# Design review: a minibinder against Pirin

The target is Pirin from Bacteroidota, a member of the cupin fold family.

Target sequence: MNKKVIKKTDSAFNPIAKGLKGAGFFARDFPIEPFLLFSEFRMSQQVFGPHPHAGVSVMTYMRPDSKESYINRDNLSGLSYIEPGGLQIMQAGSGMHHDEFPKVQGVETSGFQIWFNHSDKNRFVTPKSIHVDAKDVPEVVSDNALVRIVHGTYDGKSTTHKMVTDIDLFHIYLKPHKSITIVTKPMAFVYGMEGSGATEGEQILPKTMINYSLEGDSITVEAGEEGLQFMLGSGTPHNEPIVYGGPFVATTSEQMEEMQHRYSRGEMGKLEPYFY

The site is a largely hydrophobic surface of strands and loops, bordered by a helix and a few charged residues. The 66-residue starting binder lays its first helix across it, with its second helix along one edge.

Starting binder: MSRFIILLIRIMILGYRDGGYTLFNREEYEEMMEELIESYREQGVSEEELEEFEREYREILDEAFR

The predicted pose of the binder on its target:
């Protein structure tokens, strides 16, 4: 039974800093838990430095058409390149540091930064870093579409890495005038990337987010004349309290205070600034 | 919309602080803030929202450069 649309949002890139613009959807404003942040960015300058996260997992997925690789640095795995079409996952848990910026200063990179909530049970899991090369992202090809499995399982094919958050994330190239029906987890959204399409009578354009009802088990998306690229995210809501504190996310204010104390005591590792 | 942007600005400015420095000094960040405000105004963001954004940004700067 197809899910109904409960919210449609057309968005645009906004400047955030010199050399950084993005479109973002935050769980405080959109019904996307266990995703906490879903954002698309364009970055051409180093604008962040080493910074911590705790209580969440952070994914950077580079668009396959990004002009250049992105750099990940974290206190566990060191420096790695996130090539166009590849991804990095920082399972921060009890706390770790990372830094991210374009491989080449001044060359625009294109990608997604996505935060995933941890359940209370997994709030303080041991930190780890996961890197997936572009060539190792599973793909399923049909007459209608190419599905890149950024995380999870589609049509019997699964990613080999695992996360503590129960989600699927698919990057789908839907051919002109074709449709696709996908069985999803209870929470589901679509985000348009290129071209145009429709779902349940609502138009999908680049930077359109569609949020679906919890009722129903599937979504159907149709592409327009030029086809449609889109992201499909789905997940099992935790339905637990959430406390936000910048880069930290907790279940209770006591946990948030503990995270702040751990950080101030140097218990989340260290990462020295990087200069090109 | 503004919560997402403020979250990222907070990480940009305060994420370094316990590492002993910031990428830019306060005056440089204030200049960046003014440029963002002008860009948002040109996009049609209301003056009320711009005042709230400026207030939140300045609070982050006050915390970082105390």
């Amino acid at each position: 039974m197809n899910k109904k649309v409960i919210k449609k949002t057309d968005s645009a890139f906004n400047p955030i800093a010199k050399g950084l613009k993005g479109a973002g959807f935050f769980a405080r404003d959109f019904p996307i838990e266990p995703f906490l942040l879903f954002s698309e960015f364009r970055m051409s300058q180093q604008v962040f430095g080493p910074h911590p996260h705790a209580g969440v997992s952070v994914m950077t997925y580079m668009r396959p058409d990004s002009k250049e690789s992105y750099i990940n640095r974290d206190n566990l795995s060191g420096l790695s390149y996130i090539e166009p079409g590849g991804l990095q996952i920082m399972q921060a848990g009890s706390g770790m540091h990372h830094d991210e910026f374009p491989k080449v200063q001044g060359v625009e990179t294109s990608g997604f930064q996505i935060w995933f909530n941890h359940s209370d049970k997994n709030r303080f899991v041991t930190p780890k870093s996961i890197h997936v090369d572009a060539k190792d992202v599973p793909e399923v090809v049909s007459d209608n579409a190419l599905v890149r499995i950024v995380h999870g399982t589609y049509d019997g094919k699964s990613t080999t890495h695992k996360m503590v958050t129960d989600i699927d994330l698919f990057h789908i190239y839907l051919k002109p005038h074709k449709s696709i029906t996908i069985v999803t987890k209870p929470m589901a959204f679509v985000y348009g990337m290129e071209g145009s399409g429709a779902t349940e009578g609502e138009q999908i354009l680049p930077k359109t987010m569609i949020n679906y009802s919890l009722e129903g088990d599937s979504i159907t998306v149709e592409a327009g004349e030029e086809g449609l690229q889109f992201m499909l995210g789905s997940g099992t809501p935790h339905n637990e309290p959430i406390v936000y504190g910048g880069p930290f996310v907790a279940t209770t204010s006591e946990q948030m205070e503990e995270m702040q104390h751990r950080y101030s005591r140097g218990e989340m590792g260290k990462l020295e600034p990087y200069f090109y | 919309m503004s919560r997402f942007i403020i979250l990222l600005i907070r990480i940009m400015i305060l994420g370094y602080r316990d590492g002993g420095y910031t990428l830019f000094n306060r005056e440089e960040y204030e200049e960046m803030m003014e440029e963002l405000i002008e860009s948002y105004r040109e996009q049609g963001v209301s003056e009320e929202e711009l005042e709230e954004f400026e207030r939140e940004y300045r609070e982050i700067l006050d915390e970082a450069f105390r």

All structures and binding outcomes here are predictions, with no experimental measurements behind them. Each variant is built on the template, meaning the best design so far, and swaps always refer to the binder.

## Helix 1 and its neighbours on helix 2

The first variant is M1D/F4I/L36F. Binder Met1 grazes Pirin Asn14, Phe4 sits against Pirin Ile16, Ala23, Gly24, Leu37 and Ser39, and Leu36, on helix 2, covers Pirin Pro15 and Ile16. The combination seems to hurt predicted binding badly. No reliable pose emerges, so contacts cannot explain why.

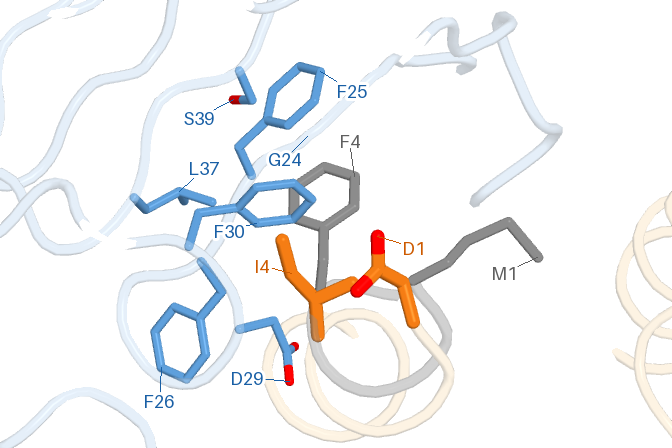
F4I and M1D, with old side chains in gray, new ones in orange and Pirin residues, including Gly24, Phe26 and Leu37, in blue. In every panel, a dashed line is a polar contact in that particular model; a bond that most other predictions lack is treated as absent in the text.

M12L/Y16F alters the far end of helix 1, where Met12 touches Pirin Ala17, Val47 and Phe48, and Tyr16 lies along Pirin Phe48 to Pro50, hydrogen-bonding to the Phe48 backbone. Against Pirin, the pair is computed to be strongly unfavorable. Leu12 no longer reaches Ala17, and Phe16 loses both the bond and the packing with Phe48. Either loss could be responsible.

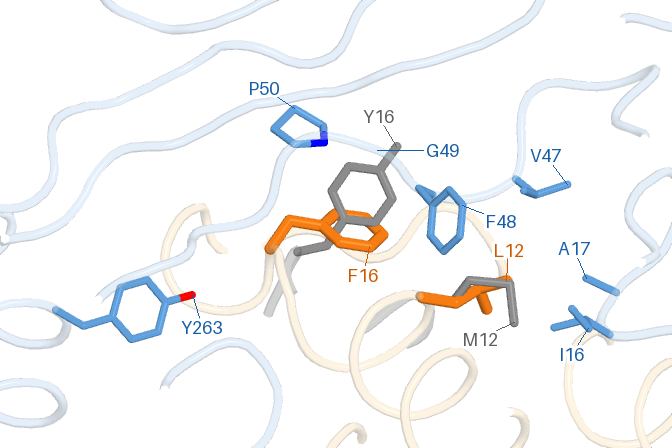
Y16F and M12L beside Pirin Ala17 and the loop from Val47 to Pro50.

In R3Q/F4M/I11L, the Phe4 swap is joined by changes to Arg3, which touches Pirin Phe26 and Arg28 and pairs with Asp29, and Ile11, which meets Pirin Phe48, His51, Trp115 and Pro247. These swaps sharply reduce predicted affinity. Gln3 hydrogen-bonds to Arg28 but gives up the salt bridge, Met4 keeps only Gly24 and Leu37, and Leu11 loses His51. Relieving repulsion between the arginines apparently cannot offset these losses.

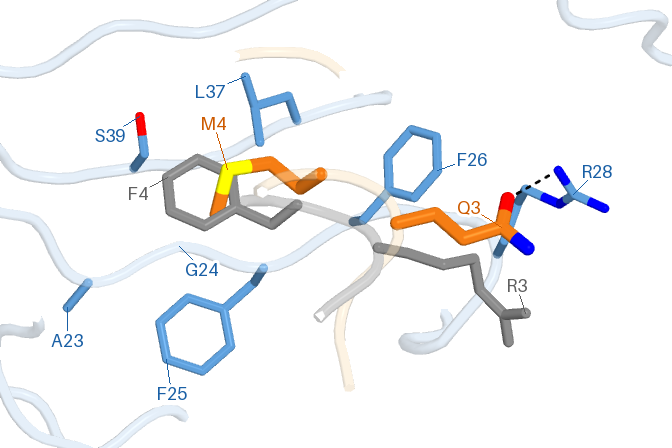
F4M and R3Q near Pirin Gly24, Phe26, Arg28 and Leu37.

The F4I/I9F/I11V variant revisits Phe4 and Ile11 and also changes Ile9, which skims Pirin Ile16. It is modelled as a much weaker binder than the template. Ile4 trades Pirin Ile16, Ala23 and Ser39 for Phe25 and Phe26, Val11 loses Pirin Phe48 and Trp115, and Phe9 finds no lasting partner. The smaller side chains at 4 and 11 probably underfill the site.

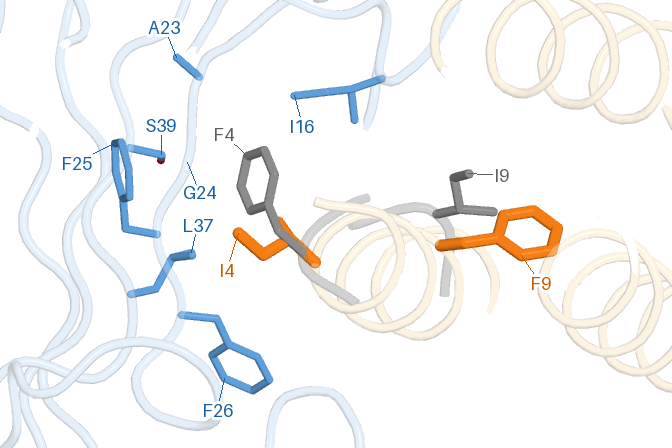
F4I and I9F with Pirin Ile16, Gly24, Phe26 and Leu37.

M12V/Y40W changes Met12 together with Tyr40, a helix 2 residue that rests on Pirin Pro15 and hydrogen-bonds to its backbone. In the model, this appears to harm binding greatly. The pose shifts, Val12 retains only Pirin Phe48, and Trp40 merely brushes Pirin Asn14. Valine may be too short to span the gap that methionine bridges, though its effect is not isolated.

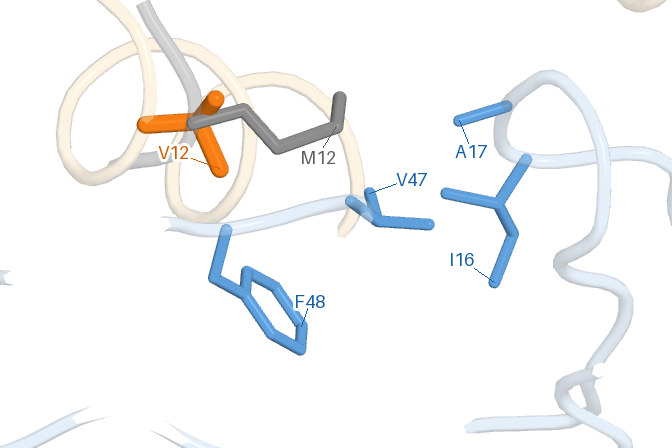
M12V among Pirin Ile16, Ala17, Val47 and Phe48.

Y16H/Y21P/Q43M replaces Tyr16, the loop residue Tyr21 that touches Pirin Pro273, and Gln43, which hydrogen-bonds to Pirin Asn14 from helix 2. The predicted effect is very unfavorable. The binder moves and His16 has no stable contact. Pro21 still meets Pro273, while Met43 exchanges the bond for packing against Pirin Pro15. Lost hydrogen bonds are a plausible cause.

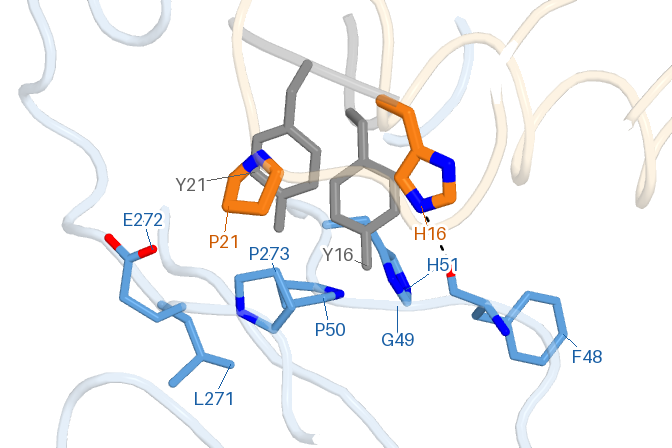
Y21P and Y16H near Pirin Phe48, Pro50 and Pro273, with the old binder overlaid on the new pose.

## The Pirin Tyr263 flank and the Pro15–Lys18 edge

L14W/M32V changes Leu14 on helix 1 and Met32 on helix 2, neither of which holds a steady contact with Pirin. The swaps enhance predicted affinity, and this variant becomes the template. Trp14 lies against Pirin His51, Pro52, Pro247, Phe248 and Tyr263, hydrogen-bonding to the last, while Val32 meets Pirin Pro15, Ile16 and Ala17.

The pose also shifts, bringing binder Phe24 onto Pirin Lys18 and Val47 and taking binder Tyr40 off Pro15. A broad indole suits a patch of prolines and aromatic rings, but either swap may supply the gain.

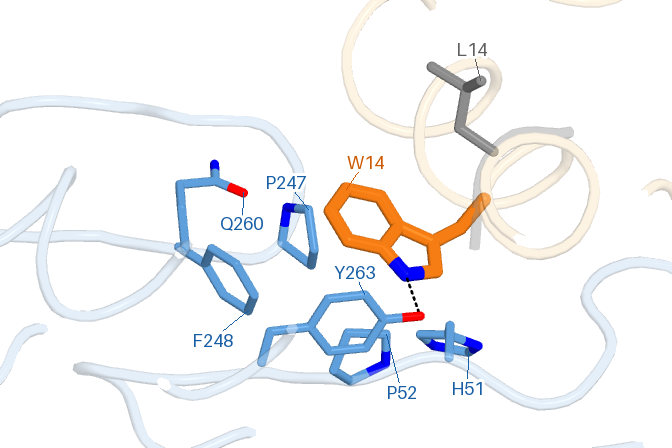
L14W with Pirin His51, Pro52, Pro247, Phe248 and Tyr263.

D18Q/E59R is built on this new template. Asp18 packs and hydrogen-bonds with Pirin Tyr263, whereas Glu59, on helix 3, has no regular partner on the target. The variant is predicted to be the weaker binder. Gln18 keeps Tyr263 and adds a bond to Pirin His97, and Arg59 stays unengaged, so the local contacts do not explain the decline. Elsewhere, binder Arg3 loses a backbone hydrogen bond to Pirin Asp29.

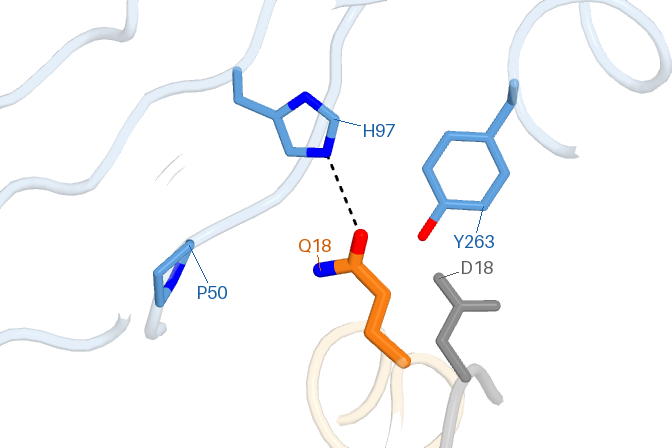
D18Q beside Pirin Pro50, His97 and Tyr263.

E28S/E35D shortens two helix 2 residues: Glu28, salt-bridged to Pirin Lys18, and Glu35, which leans on Pirin Pro15. This seems to hurt modelled binding. Both replacements scarcely reach their partners. Binder Glu31 takes up a salt bridge with Lys18, but apparently does not make up for the lost reach.

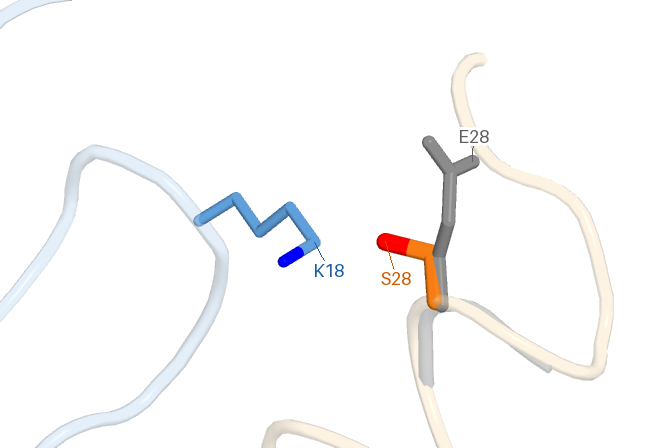
E28S opposite Pirin Lys18.

## The binder's N-terminal end

L7R/Q43M replaces Leu7, seated against Pirin Phe26, Trp115 and Gly246, and Gln43, still bonded to Pirin Asn14. The computed result is heavily unfavorable. Arg7 leaves Trp115 and Gly246 and pairs with Pirin Asp29, close to the like-charged Arg28, while Met43 loses the hydrogen bond. Vacating a hydrophobic seat is probably part of the cost.

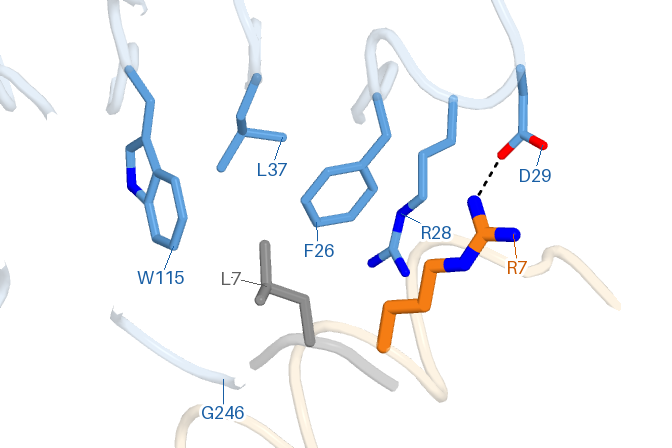
L7R among Pirin Phe26, Arg28, Asp29 and Trp115.

I5L/L7A changes Leu7 again, along with Ile5, which touches Pirin Ile16. The swaps greatly reduce expected affinity. Neither new residue keeps a stable contact, and binder Phe4 loses Pirin Ile16 and Ala23. Both variants at position 7 suggest a need for nonpolar bulk, although neither tests it alone.

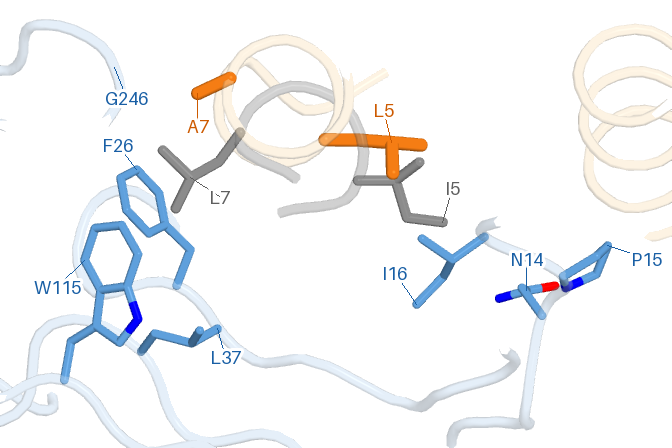
L7A and I5L near Pirin Ile16, Phe26, Leu37 and Trp115.

S2L/I5H/I9V alters Ser2, which skims Pirin Gly24 to Phe26, Asp29 and Phe30, together with Ile5 on Pirin Ile16 and the now unengaged Ile9. This variant is the stronger predicted binder, and all three swaps join the template. Leu2 and Val9 hold no steady contacts, and His5 only grazes Pirin Asn14 to Ile16. The benefit may be indirect, since binder Met1 now touches Pirin Ser11 and makes a backbone hydrogen bond with Asp29.

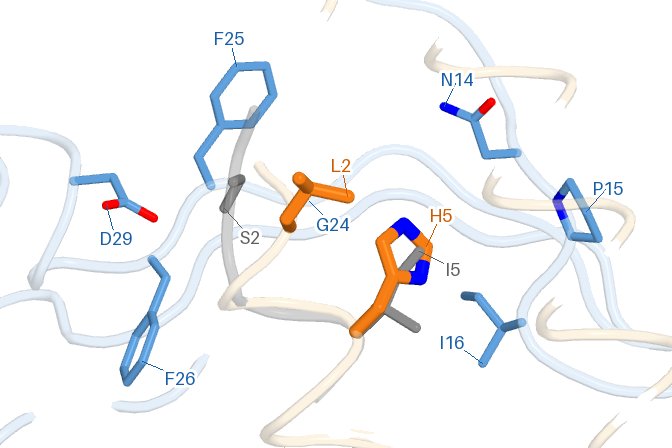
I5H and S2L with Pirin Asn14 to Ile16, Gly24 to Phe26 and Asp29.

## Both ends of helix 1 and the connecting loop

M1Y/W14L/D18W replaces Met1, which contacts Pirin Ser11, Asp29 and Phe30, plus Trp14 and Asp18, both hydrogen-bonded to Pirin Tyr263. The set appears to impair predicted binding. Tyr1 makes only glancing contact, Leu14 loses Pirin Phe248, and both bonds to Tyr263 disappear although packing there persists. Nonpolar contact alone may serve this tyrosine less well.

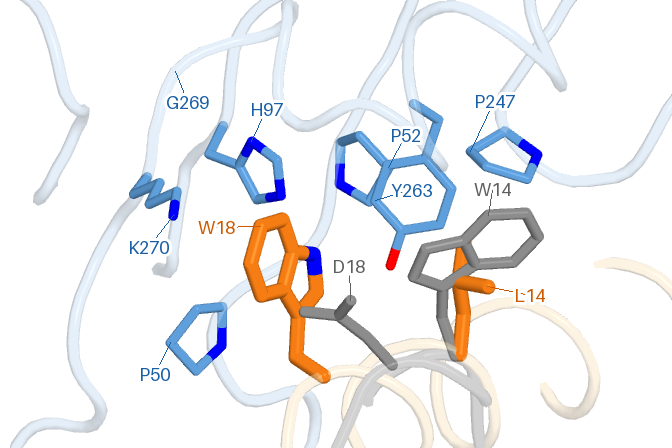
W14L and D18W around Pirin Pro52, Pro247 and Tyr263.

R3K/M12I changes Arg3, the salt-bridge partner of Pirin Asp29, and Met12, which now spans Pirin Ile16, Ala17, Val47 and Phe48. For Pirin binding, the prediction is unfavorable. Lys3 preserves the bridge and the packing, but Ile12 loses Ile16 and Ala17. Every replacement tried at 12 loses Ala17, which suggests that methionine's reach matters, though each comes with another swap.

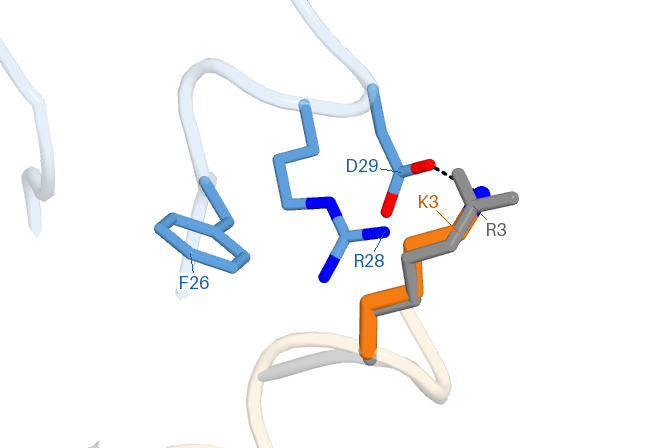
R3K beside Pirin Phe26, Arg28 and Asp29.

W14V/F24L/S39G alters Trp14 in its proline and aromatic patch, the loop residue Phe24 on Pirin Ala17, Lys18 and Val47, and Ser39 on helix 2, bonded to Pirin Asn14. The swaps lower computed affinity. Val14 keeps only Pirin Pro52, Leu24 only Ala17, and Gly39 no steady contact. Binder Glu28 also loses its bridge to Lys18. The smaller side chains probably leave too much of the site uncovered.

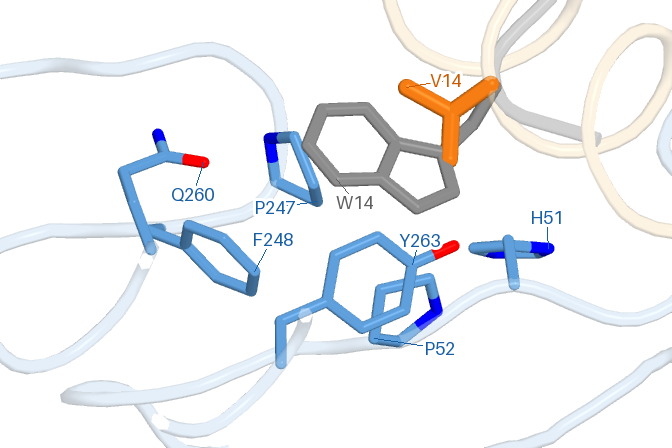
W14V facing Pirin Pro52, Pro247, Phe248 and Tyr263.

## The whole interface

The best design carries S2L/I5H/I9V/L14W/M32V. It has a confidently modelled interface and is predicted to bind better than the starting binder.

Final binder: MLRFHILLVRIMIWGYRDGGYTLFNREEYEEVMEELIESYREQGVSEEELEEFEREYREILDEAFR

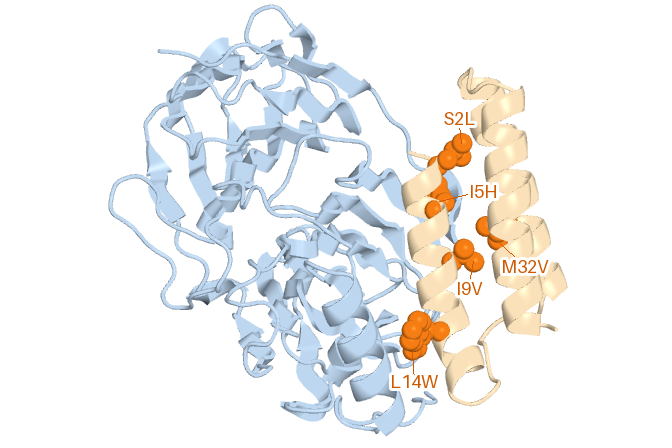
The final complex, with Pirin in pale blue, the binder in pale orange and side chains that differ from the start as orange spheres.

The predictions favor a well-filled hydrophobic face on binder helix 1: an aromatic ring at 4, leucine at 7 and 8, isoleucine at 11 and a long, flexible methionine at 12. At one end, a positive residue at 3 pairs with Pirin Asp29. At the other, binder Trp14 and Asp18 both pack and hydrogen-bond with Pirin Tyr263. Binder Tyr16 is replaced only in variants predicted to be far weaker, but it is not among the final contacts, so its role is uncertain.

Along Pirin's Asn14–Lys18 edge, the favored binder has an aromatic residue at 24, glutamates at 28 and 35, a compact nonpolar side chain at 32 and hydrogen-bonding groups at 39, 40 and 43. The predictions argue against shrinking the hydrophobic anchors, placing a charge at 7, or giving up hydrogen bonds at the rim. Because every variant combines swaps, each of these single-position preferences remains an inference.